Biochemist: The target is a DUF35 domain-containing protein from Nitrososphaerota.

Target sequence: MTRFEDELSRNNFVCSKCMKCIHWVWPPSEFCNKCLGNVEWLHVPSNATLVEFSRKGDAYFCIAEFENSIRVIGTISEPISDLIPGQMLILEYCTYDKTPKFVFKIS

Starting binder sequence: SNKYADEAIDIMKEVQKLYKEGGTPQSKEIMKYAGEALEEKIEEHPDDEKMFEKIAEEMKKVLKKYGNDLQQLAIKFLKIIDEN

Predicted structure:
């Protein structure tokens, strides 16, 4: 289990960030993909933007983008009347159970 | 039989092969849901040629544009089926 997955299982969304190049390393890695230097593991700010969504029954699936760089698939936990790409989301919680799980609400 | 429903199923089956070796676990799960949703829609509306012609056409457009982005492709396929 990677550090990323282990932290997700504890409801911690963290990612590696290169403090020399000042960018998030995505997918997460122990080294910067630009300079090959060391990274810091930091909490990713919980606000995201809605990139795309779809519905199956009562479930809403989405692509959410954090920090203009990190994209994940997740679910939206609240019933909503109108979803619009570009809307702000807040990460409600995350976990890991065989796969990363991200649950969002409309902010 | 409905040739457009058969075409949509054929497209779905071919696209699902991409997810055997590619994609994330999340995108694989979404594509599985899309396949199930398509089968349900065919069972409920077996003779709706217009609906399935539209679904098949939209699936082809999305596949052409997003074939190299398996996360986006899965979400777009589920959306096509849900909205029609």
């Amino acid at each position: 289990m990677t550090r990323f997955e282990d932290e997700l299982s504890r409801n911690n969304f963290v990612c590696s960030k290169c403090m020399k190049c000042i960018h998030w390393v995505w997918p997460p890695s122990e080294f910067c993909n630009k300079c090959l230097g060391n990274v810091e593991w930091l909490h990713v700010p919980s606000n995201a933007t809605l990139v795309e969504f779809s519905r199956k029954g009562d479930a809403y699936f989405c692509i959410a983008e954090f920090e203009n760089s990190i994209r994940v698939i997740g679910t939206i936990s609240e019933p909503i009347s109108d979803l619009i790409p570009g809307q702000m989301l807040i990460l409600e919680y995350c976990t890991y159970d065989k796969t990363p799980k991200f649950v969002f609400k409309i902010s | 039989s409905n040739k457009y429903a058969d075409e949509a199923i054929d497209i779905m089956k071919e696209v699902q092969k991409l997810y055997k070796e590619g994609g994330t676990p999340q995108s694989k799960e979404i594509m599985k849901y899309a396949g199930e949703a398509l089968e349900e829609k065919i069972e409920e509306h077996p003779d709706d040629e217009k609906m399935f012609e539209k679904i098949a056409e939209e699936m082809k457009k999305v596949l052409k544009k997003y074939g190299n982005d398996l996360q986006q492709l899965a979400i777009k396929f589920l959306k096509i089926i849900d909205e029609n």

Structural biologist: However plausible they look, the structures and binding effects here are predictions, not measurements.

Biochemist: Would the I75V candidate bind better or worse than the starting design?

Structural biologist: Better, by prediction. The starting binder has no reliable placement, whereas Val75, on binder helix 4, rests against target Phe53, Ile63 and Ile73 and makes a backbone hydrogen bond to target Ser54. With no earlier contacts to compare, the reason is unclear. This becomes the template for further changes.

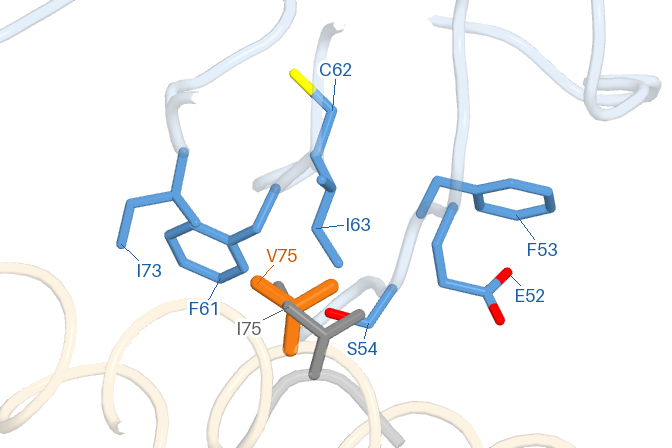
I75V among target Glu52, Phe53, Ser54, Ile63 and Ile73, with the old side chain gray, the new one orange and the target's residues blue. Dashes in these pictures mark polar contacts in a single prediction; the text follows the consensus of the predictions, so the two can differ.

Biochemist: Does P25T+D82E leave binding unchanged?

Structural biologist: No, predicted binding goes down. On binder helix 2, Thr25 touches target Thr99 as proline does. On helix 4, the longer Glu82 moves a salt bridge from target Arg55 to Lys56, and binder Leu78 also leaves Arg55. Neither change can be blamed alone, and the template stays.

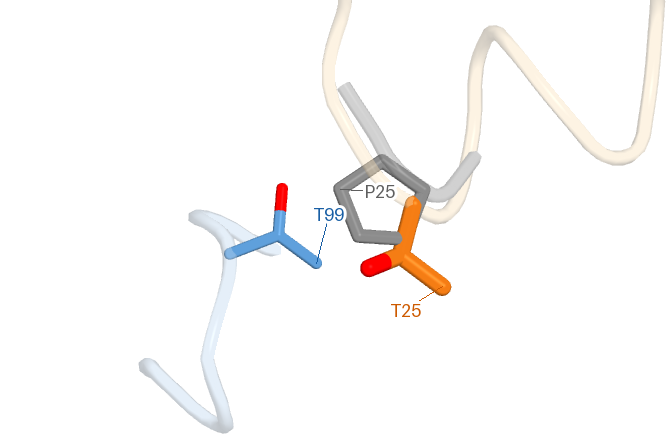
P25T beside target Thr99.

Biochemist: If the I30M candidate were made, would it lose grip?

Structural biologist: No, its modelled grip stays about the same. Met30, on binder helix 2, keeps target Phe61 and adds Ile73, while binder Gln26 gains hydrogen bonds to the target backbone. Contacts lost along helix 4 may offset that. The change is not kept.

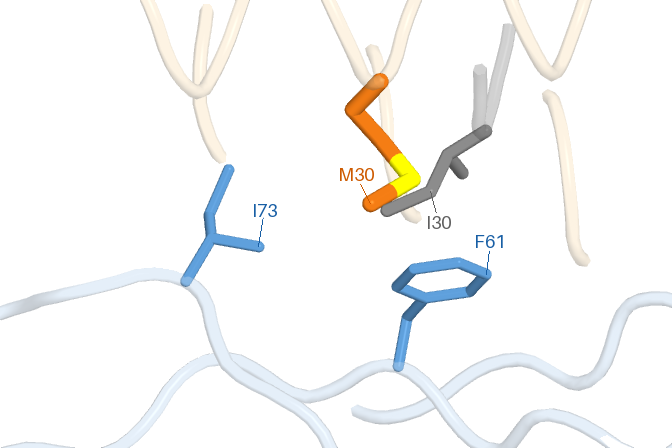
I30M with target Phe61 and Ile73.

Biochemist: Gain, loss or no change from Q72M?

Structural biologist: A large predicted gain. On binder helix 4, Gln72 touches target Ile63 and hydrogen-bonds to Arg71. Methionine gives up that bond, keeps Ile63 and adds target Glu52, which binder Val75 and Lys76 now also lean against. A flexible, nonpolar side chain probably suits this strand surface better than an amide, which is costly to bury. This is the new template.

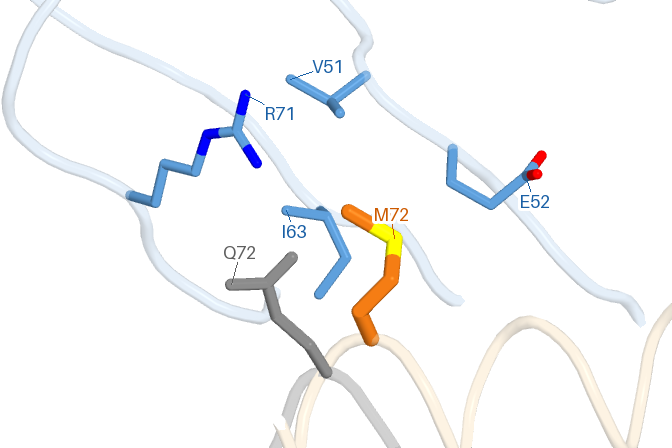
Q72M with target Val51, Glu52, Ile63 and Arg71.

Biochemist: What happens to binding with Y33I+V75I?

Structural biologist: It is predicted to go up. Ile33, on binder helix 2, meets target Lys56 and Phe61 as tyrosine does. Binder Ile75 loses the backbone bond to target Ser54 but reaches Phe61. Isoleucine is also the starting residue there, so either its value depends on its surroundings or Y33I supplies the gain. Both carry forward.

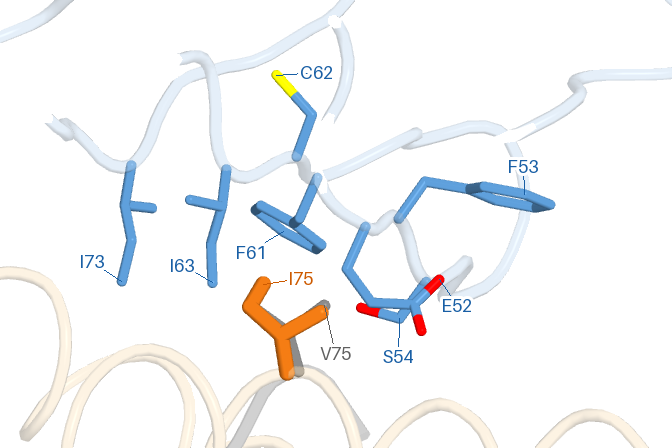
V75I among target Glu52, Phe53, Ser54, Phe61 and Ile63.

Biochemist: How would you characterise the effect of A37S?

Structural biologist: Neutral: computed binding is essentially unaltered. Ala37, on binder helix 2, nestles against target Lys56, and serine hydrogen-bonds to it instead. Binder Gln26 meanwhile loses its bond to the backbone of target Ile73, so the trade may be even. Alanine stays.

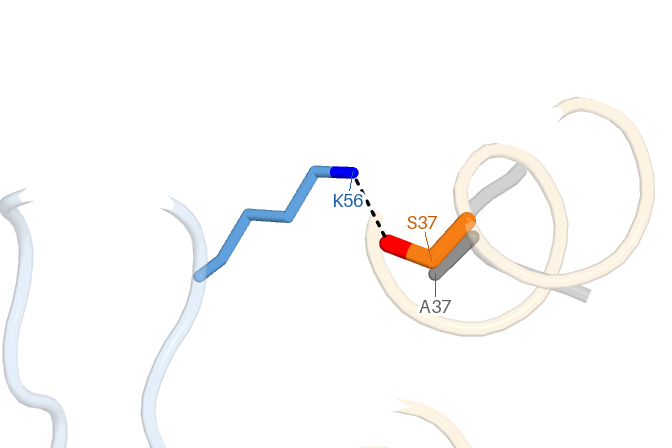
A37S beside target Lys56.

Biochemist: Would E40N+L78M bind better or worse than the template?

Structural biologist: Far worse, in the prediction. Glu40, on binder helix 2, forms a salt bridge with target Lys56, while neutral asparagine finds no lasting partner. Binder Met78 keeps leucine's contacts with target Ser54 and Phe61 but also lets go of Lys56. Releasing that lysine from both helices may explain the drop. Neither change is kept.

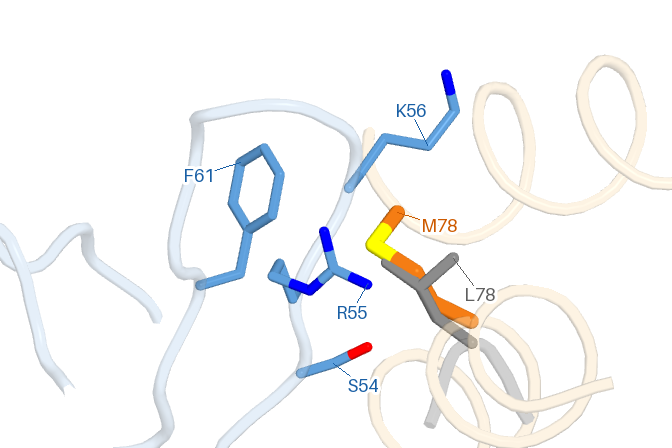
L78M with target Ser54, Arg55, Lys56 and Phe61.

Biochemist: Does S27F+I30A+K76Y+D82W leave binding unchanged?

Structural biologist: No, predicted binding falls sharply. Binder Phe27 loses serine's faint touch on target Ile73, and the small Ala30 loses target Phe61 and only grazes Ile73. Binder Tyr76 and Trp82 forfeit salt bridges to target Glu52 and Arg55, respectively. Tryptophan spreads over more surface, but apparently cannot repay the lost packing and charge pairing. The template stands.

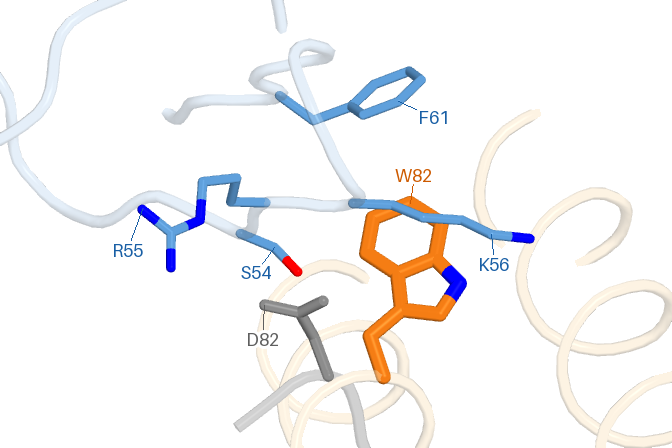
D82W with target Ser54, Arg55, Lys56 and Phe61.

Biochemist: Would a candidate with D82E alone lose grip?

Structural biologist: No, its expected grip is about the same. Binder Glu82 exchanges packing and a salt bridge with target Arg55 for the same with Lys56. That points to P25T in the earlier pair, though the template differs. Aspartate stays.

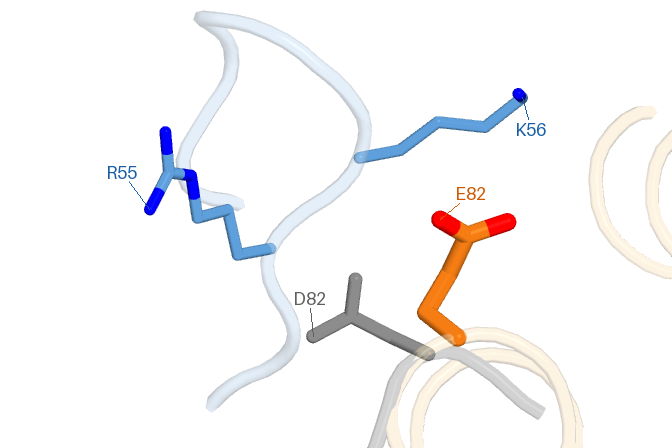
D82E with target Arg55 and Lys56.

Biochemist: Gain, loss or no change from S27V+Q71I+K76L+L78F?

Structural biologist: A large computed loss. Binder Val27 skims target Ile73 as serine does, and Ile71, on helix 4, extends from Ile73 to target Ile63, Arg71 and Val72. However, binder Leu76 drops the salt bridge to target Glu52, Phe78 loses target Ser54, and binder Ile33 and Ala37 both leave target Lys56. The bulky ring might push helix 2 away, but nothing isolates it. None is kept.

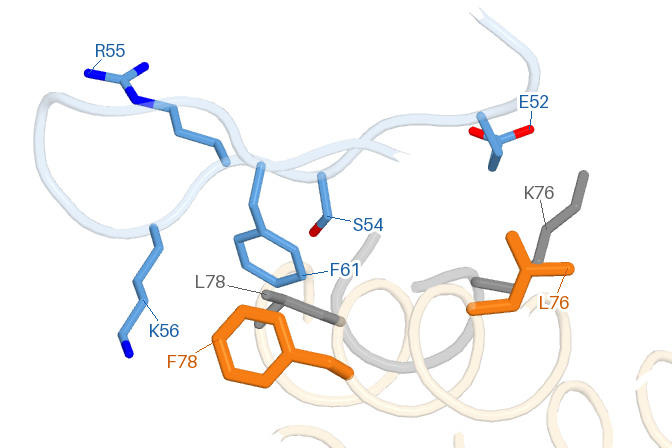
L78F+K76L with target Glu52, Ser54, Lys56 and Phe61.

Biochemist: What happens to binding with I30L+K32G?

Structural biologist: It likely rises, going by the prediction. Binder Leu30 covers target Phe61 and Ile73 as isoleucine does, and position 32, also on helix 2, has no persistent contact either way. Binder Glu29 and Lys79 gain hydrogen bonds to target Thr99 and the Phe53 backbone, respectively, but the changed residues' own contacts don't explain the gain. Both enter the template.

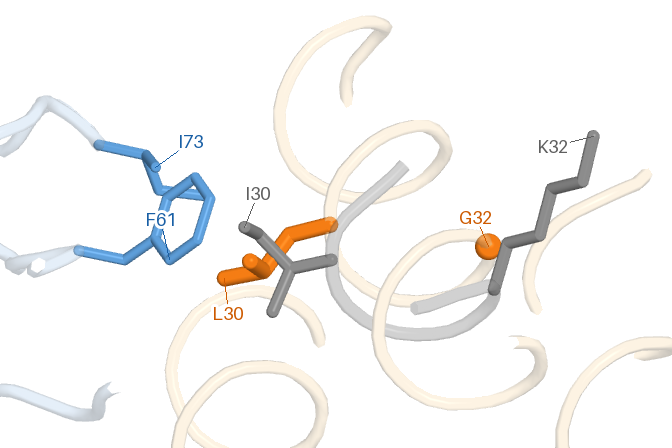
I30L+K32G with target Phe61 and Ile73.

Biochemist: Characterise the effect of Q71L+M72A.

Structural biologist: Strongly unfavourable: modelled binding suffers. Binder Leu71 keeps target Ile73 and adds Ile63, but Ala72 loses target Glu52 and scarcely reaches Ile63. Given the earlier effect of Q72M alone, removing methionine is the likelier cause. The template is unchanged.

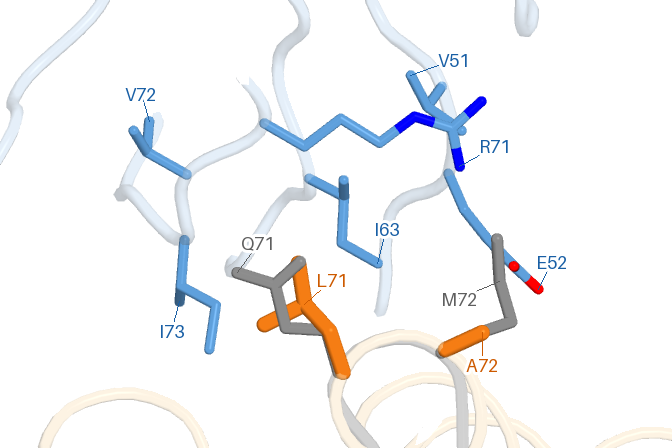
Q71L+M72A with target Glu52, Ile63, Arg71 and Ile73.

Biochemist: Would V15G+G67K+Q71M+K76L bind better or worse than the template?

Structural biologist: Better, as modelled. Where binder Gln71 touches only target Ile73, methionine also lies across target Ile63, Arg71 and Val72, plausibly suiting that largely nonpolar patch. Binder Leu76 stays against target Glu52 without the salt bridge. Binder positions 15, in helix 1, and 67, in a loop, have no stable target contact before or after. Credit can't be divided, and all four carry forward.

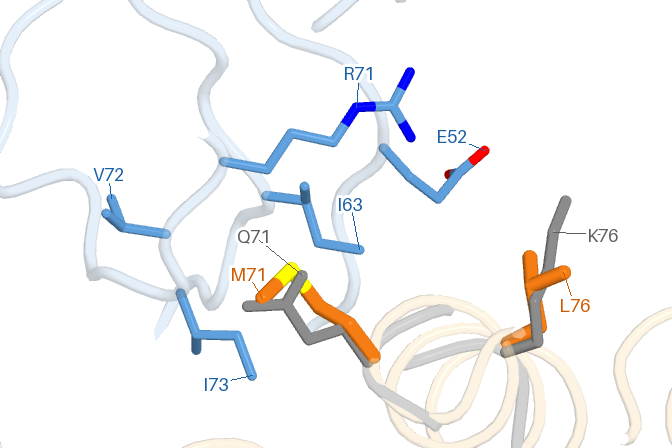
Q71M+K76L with target Glu52, Ile63, Arg71, Val72 and Ile73.

Biochemist: Does Q26Y+A37D+M71W+K79E leave binding unchanged?

Structural biologist: No, predicted binding drops steeply, and the candidate cannot be placed reliably. In the template, binder Gln26 hydrogen-bonds to the backbone of target Ile73 and Pro100, Ala37 touches target Lys56, Met71 covers the patch around target Ile63, and Lys79 pairs with target Glu52. Large rings could crowd the interface, and binder Glu79 could repel Glu52, but these are inferences. The template stays.

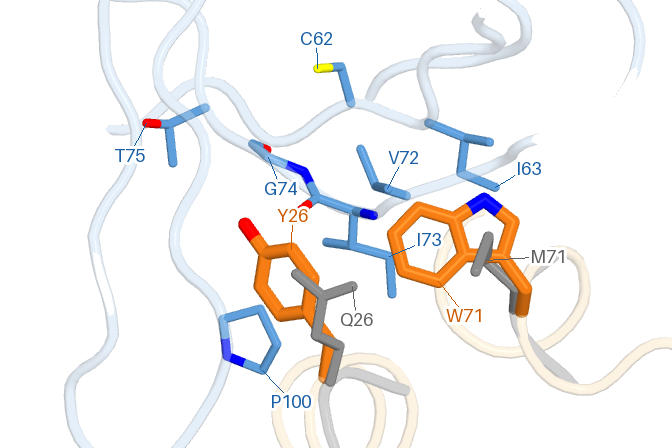
Q26Y+M71W laid onto the template's pose, with target Ile63, Val72, Ile73 and Pro100.

Biochemist: If L30V+I75F were made, would it lose grip?

Structural biologist: Yes, its predicted grip loosens greatly. The shorter binder Val30 keeps target Ile73 but loses Phe61. Binder Phe75 adds Phe61 to isoleucine's contacts, yet binder Ile33 leaves that ring, and Glu36 and Ala37 leave target Lys56. Perhaps the redistributed bulk unseats helix 2. Neither change is kept.

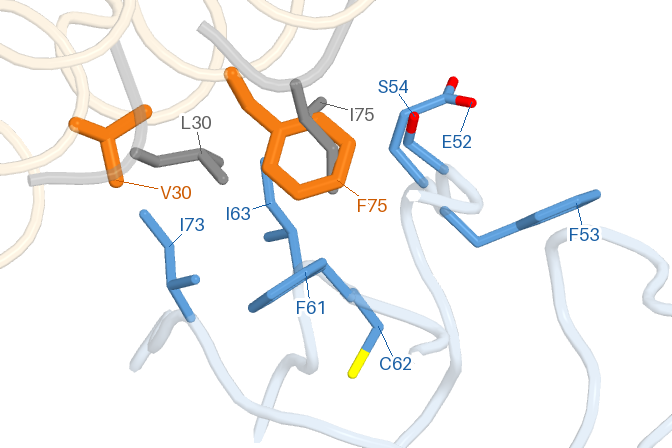
I75F+L30V among target Phe53, Ser54, Phe61, Ile63 and Ile73.

Biochemist: Gain, loss or no change from D82E on this template?

Structural biologist: No real change is predicted. Binder residue 82 shifts its packing from target Arg55 to Lys56, and binder Glu36 loses its salt bridge to that lysine. Either acid seems acceptable, and aspartate remains.

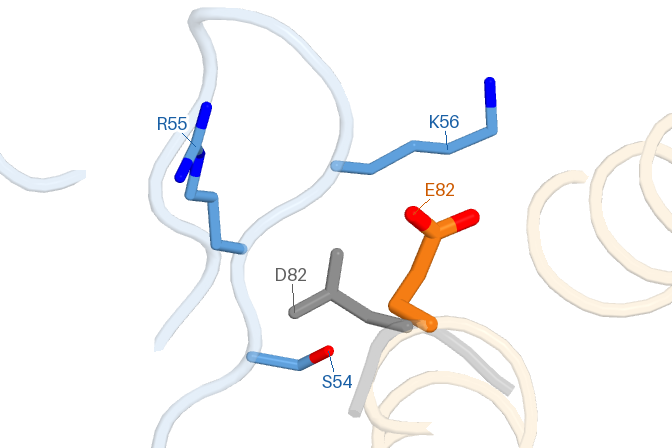
D82E with target Ser54, Arg55 and Lys56.

Biochemist: What happens to binding with I75R?

Structural biologist: It is expected to fall a long way, with no dependable bound arrangement. Binder Ile75 sits against target Glu52, Phe53, Ser54, Cys62 and Ile63. Arginine would probably force a long, charged side chain into that close packing. Isoleucine stays.

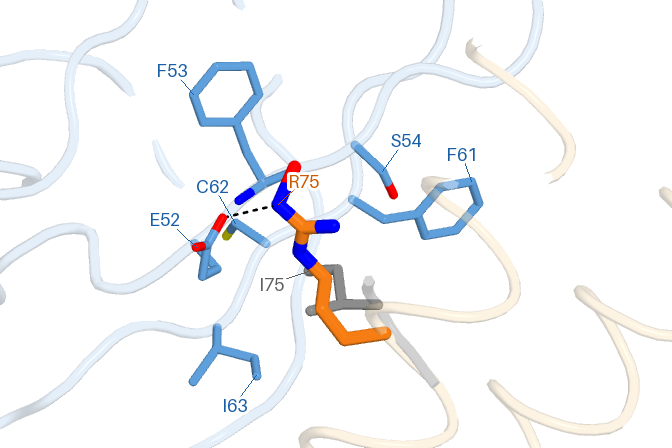
I75R among target Glu52, Phe53, Ser54, Phe61, Cys62 and Ile63.

Biochemist: Which design is best overall?

Structural biologist: The current template, predicted to bind far better than the start. It carries V15G+I30L+K32G+Y33I+G67K+Q71M+Q72M+K76L.

Its sequence: SNKYADEAIDIMKEGQKLYKEGGTPQSKELMGIAGEALEEKIEEHPDDEKMFEKIAEEMKKVLKKYKNDLMMLAILFLKIIDEN

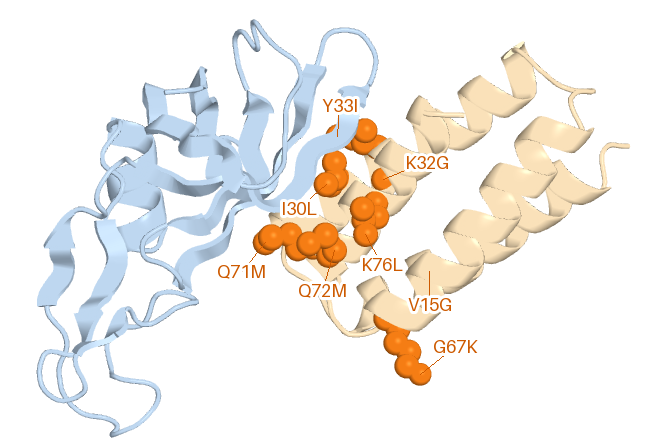
The whole final complex, with the target pale blue, the binder pale orange and side chains that differ from the start as orange spheres.

Biochemist: What does this target want from a binder?

Structural biologist: The predictions favor two helices laying nonpolar side chains across the target's strands, around Phe53, Phe61, Ile63 and Ile73. On binder helix 4, Met72 has the clearest support, alongside Met71, Leu78 and a compact, branched isoleucine or valine at 75. On helix 2, Leu30 and Ile33 cover target Phe61.

Around that core they favor polar partners: binder Gln26 for the target backbone, Glu36 and Glu40 for target Lys56, Glu29 for target Thr99 and Lys101, and Lys79 for target Glu52. Binder position 37 accepts alanine or serine, and 82 either acid.

They disfavor arginine at binder position 75. On the less direct evidence of combined changes, they also argue against shrinking 30 or 72, removing the charge at 40, and crowding the core with aromatic rings.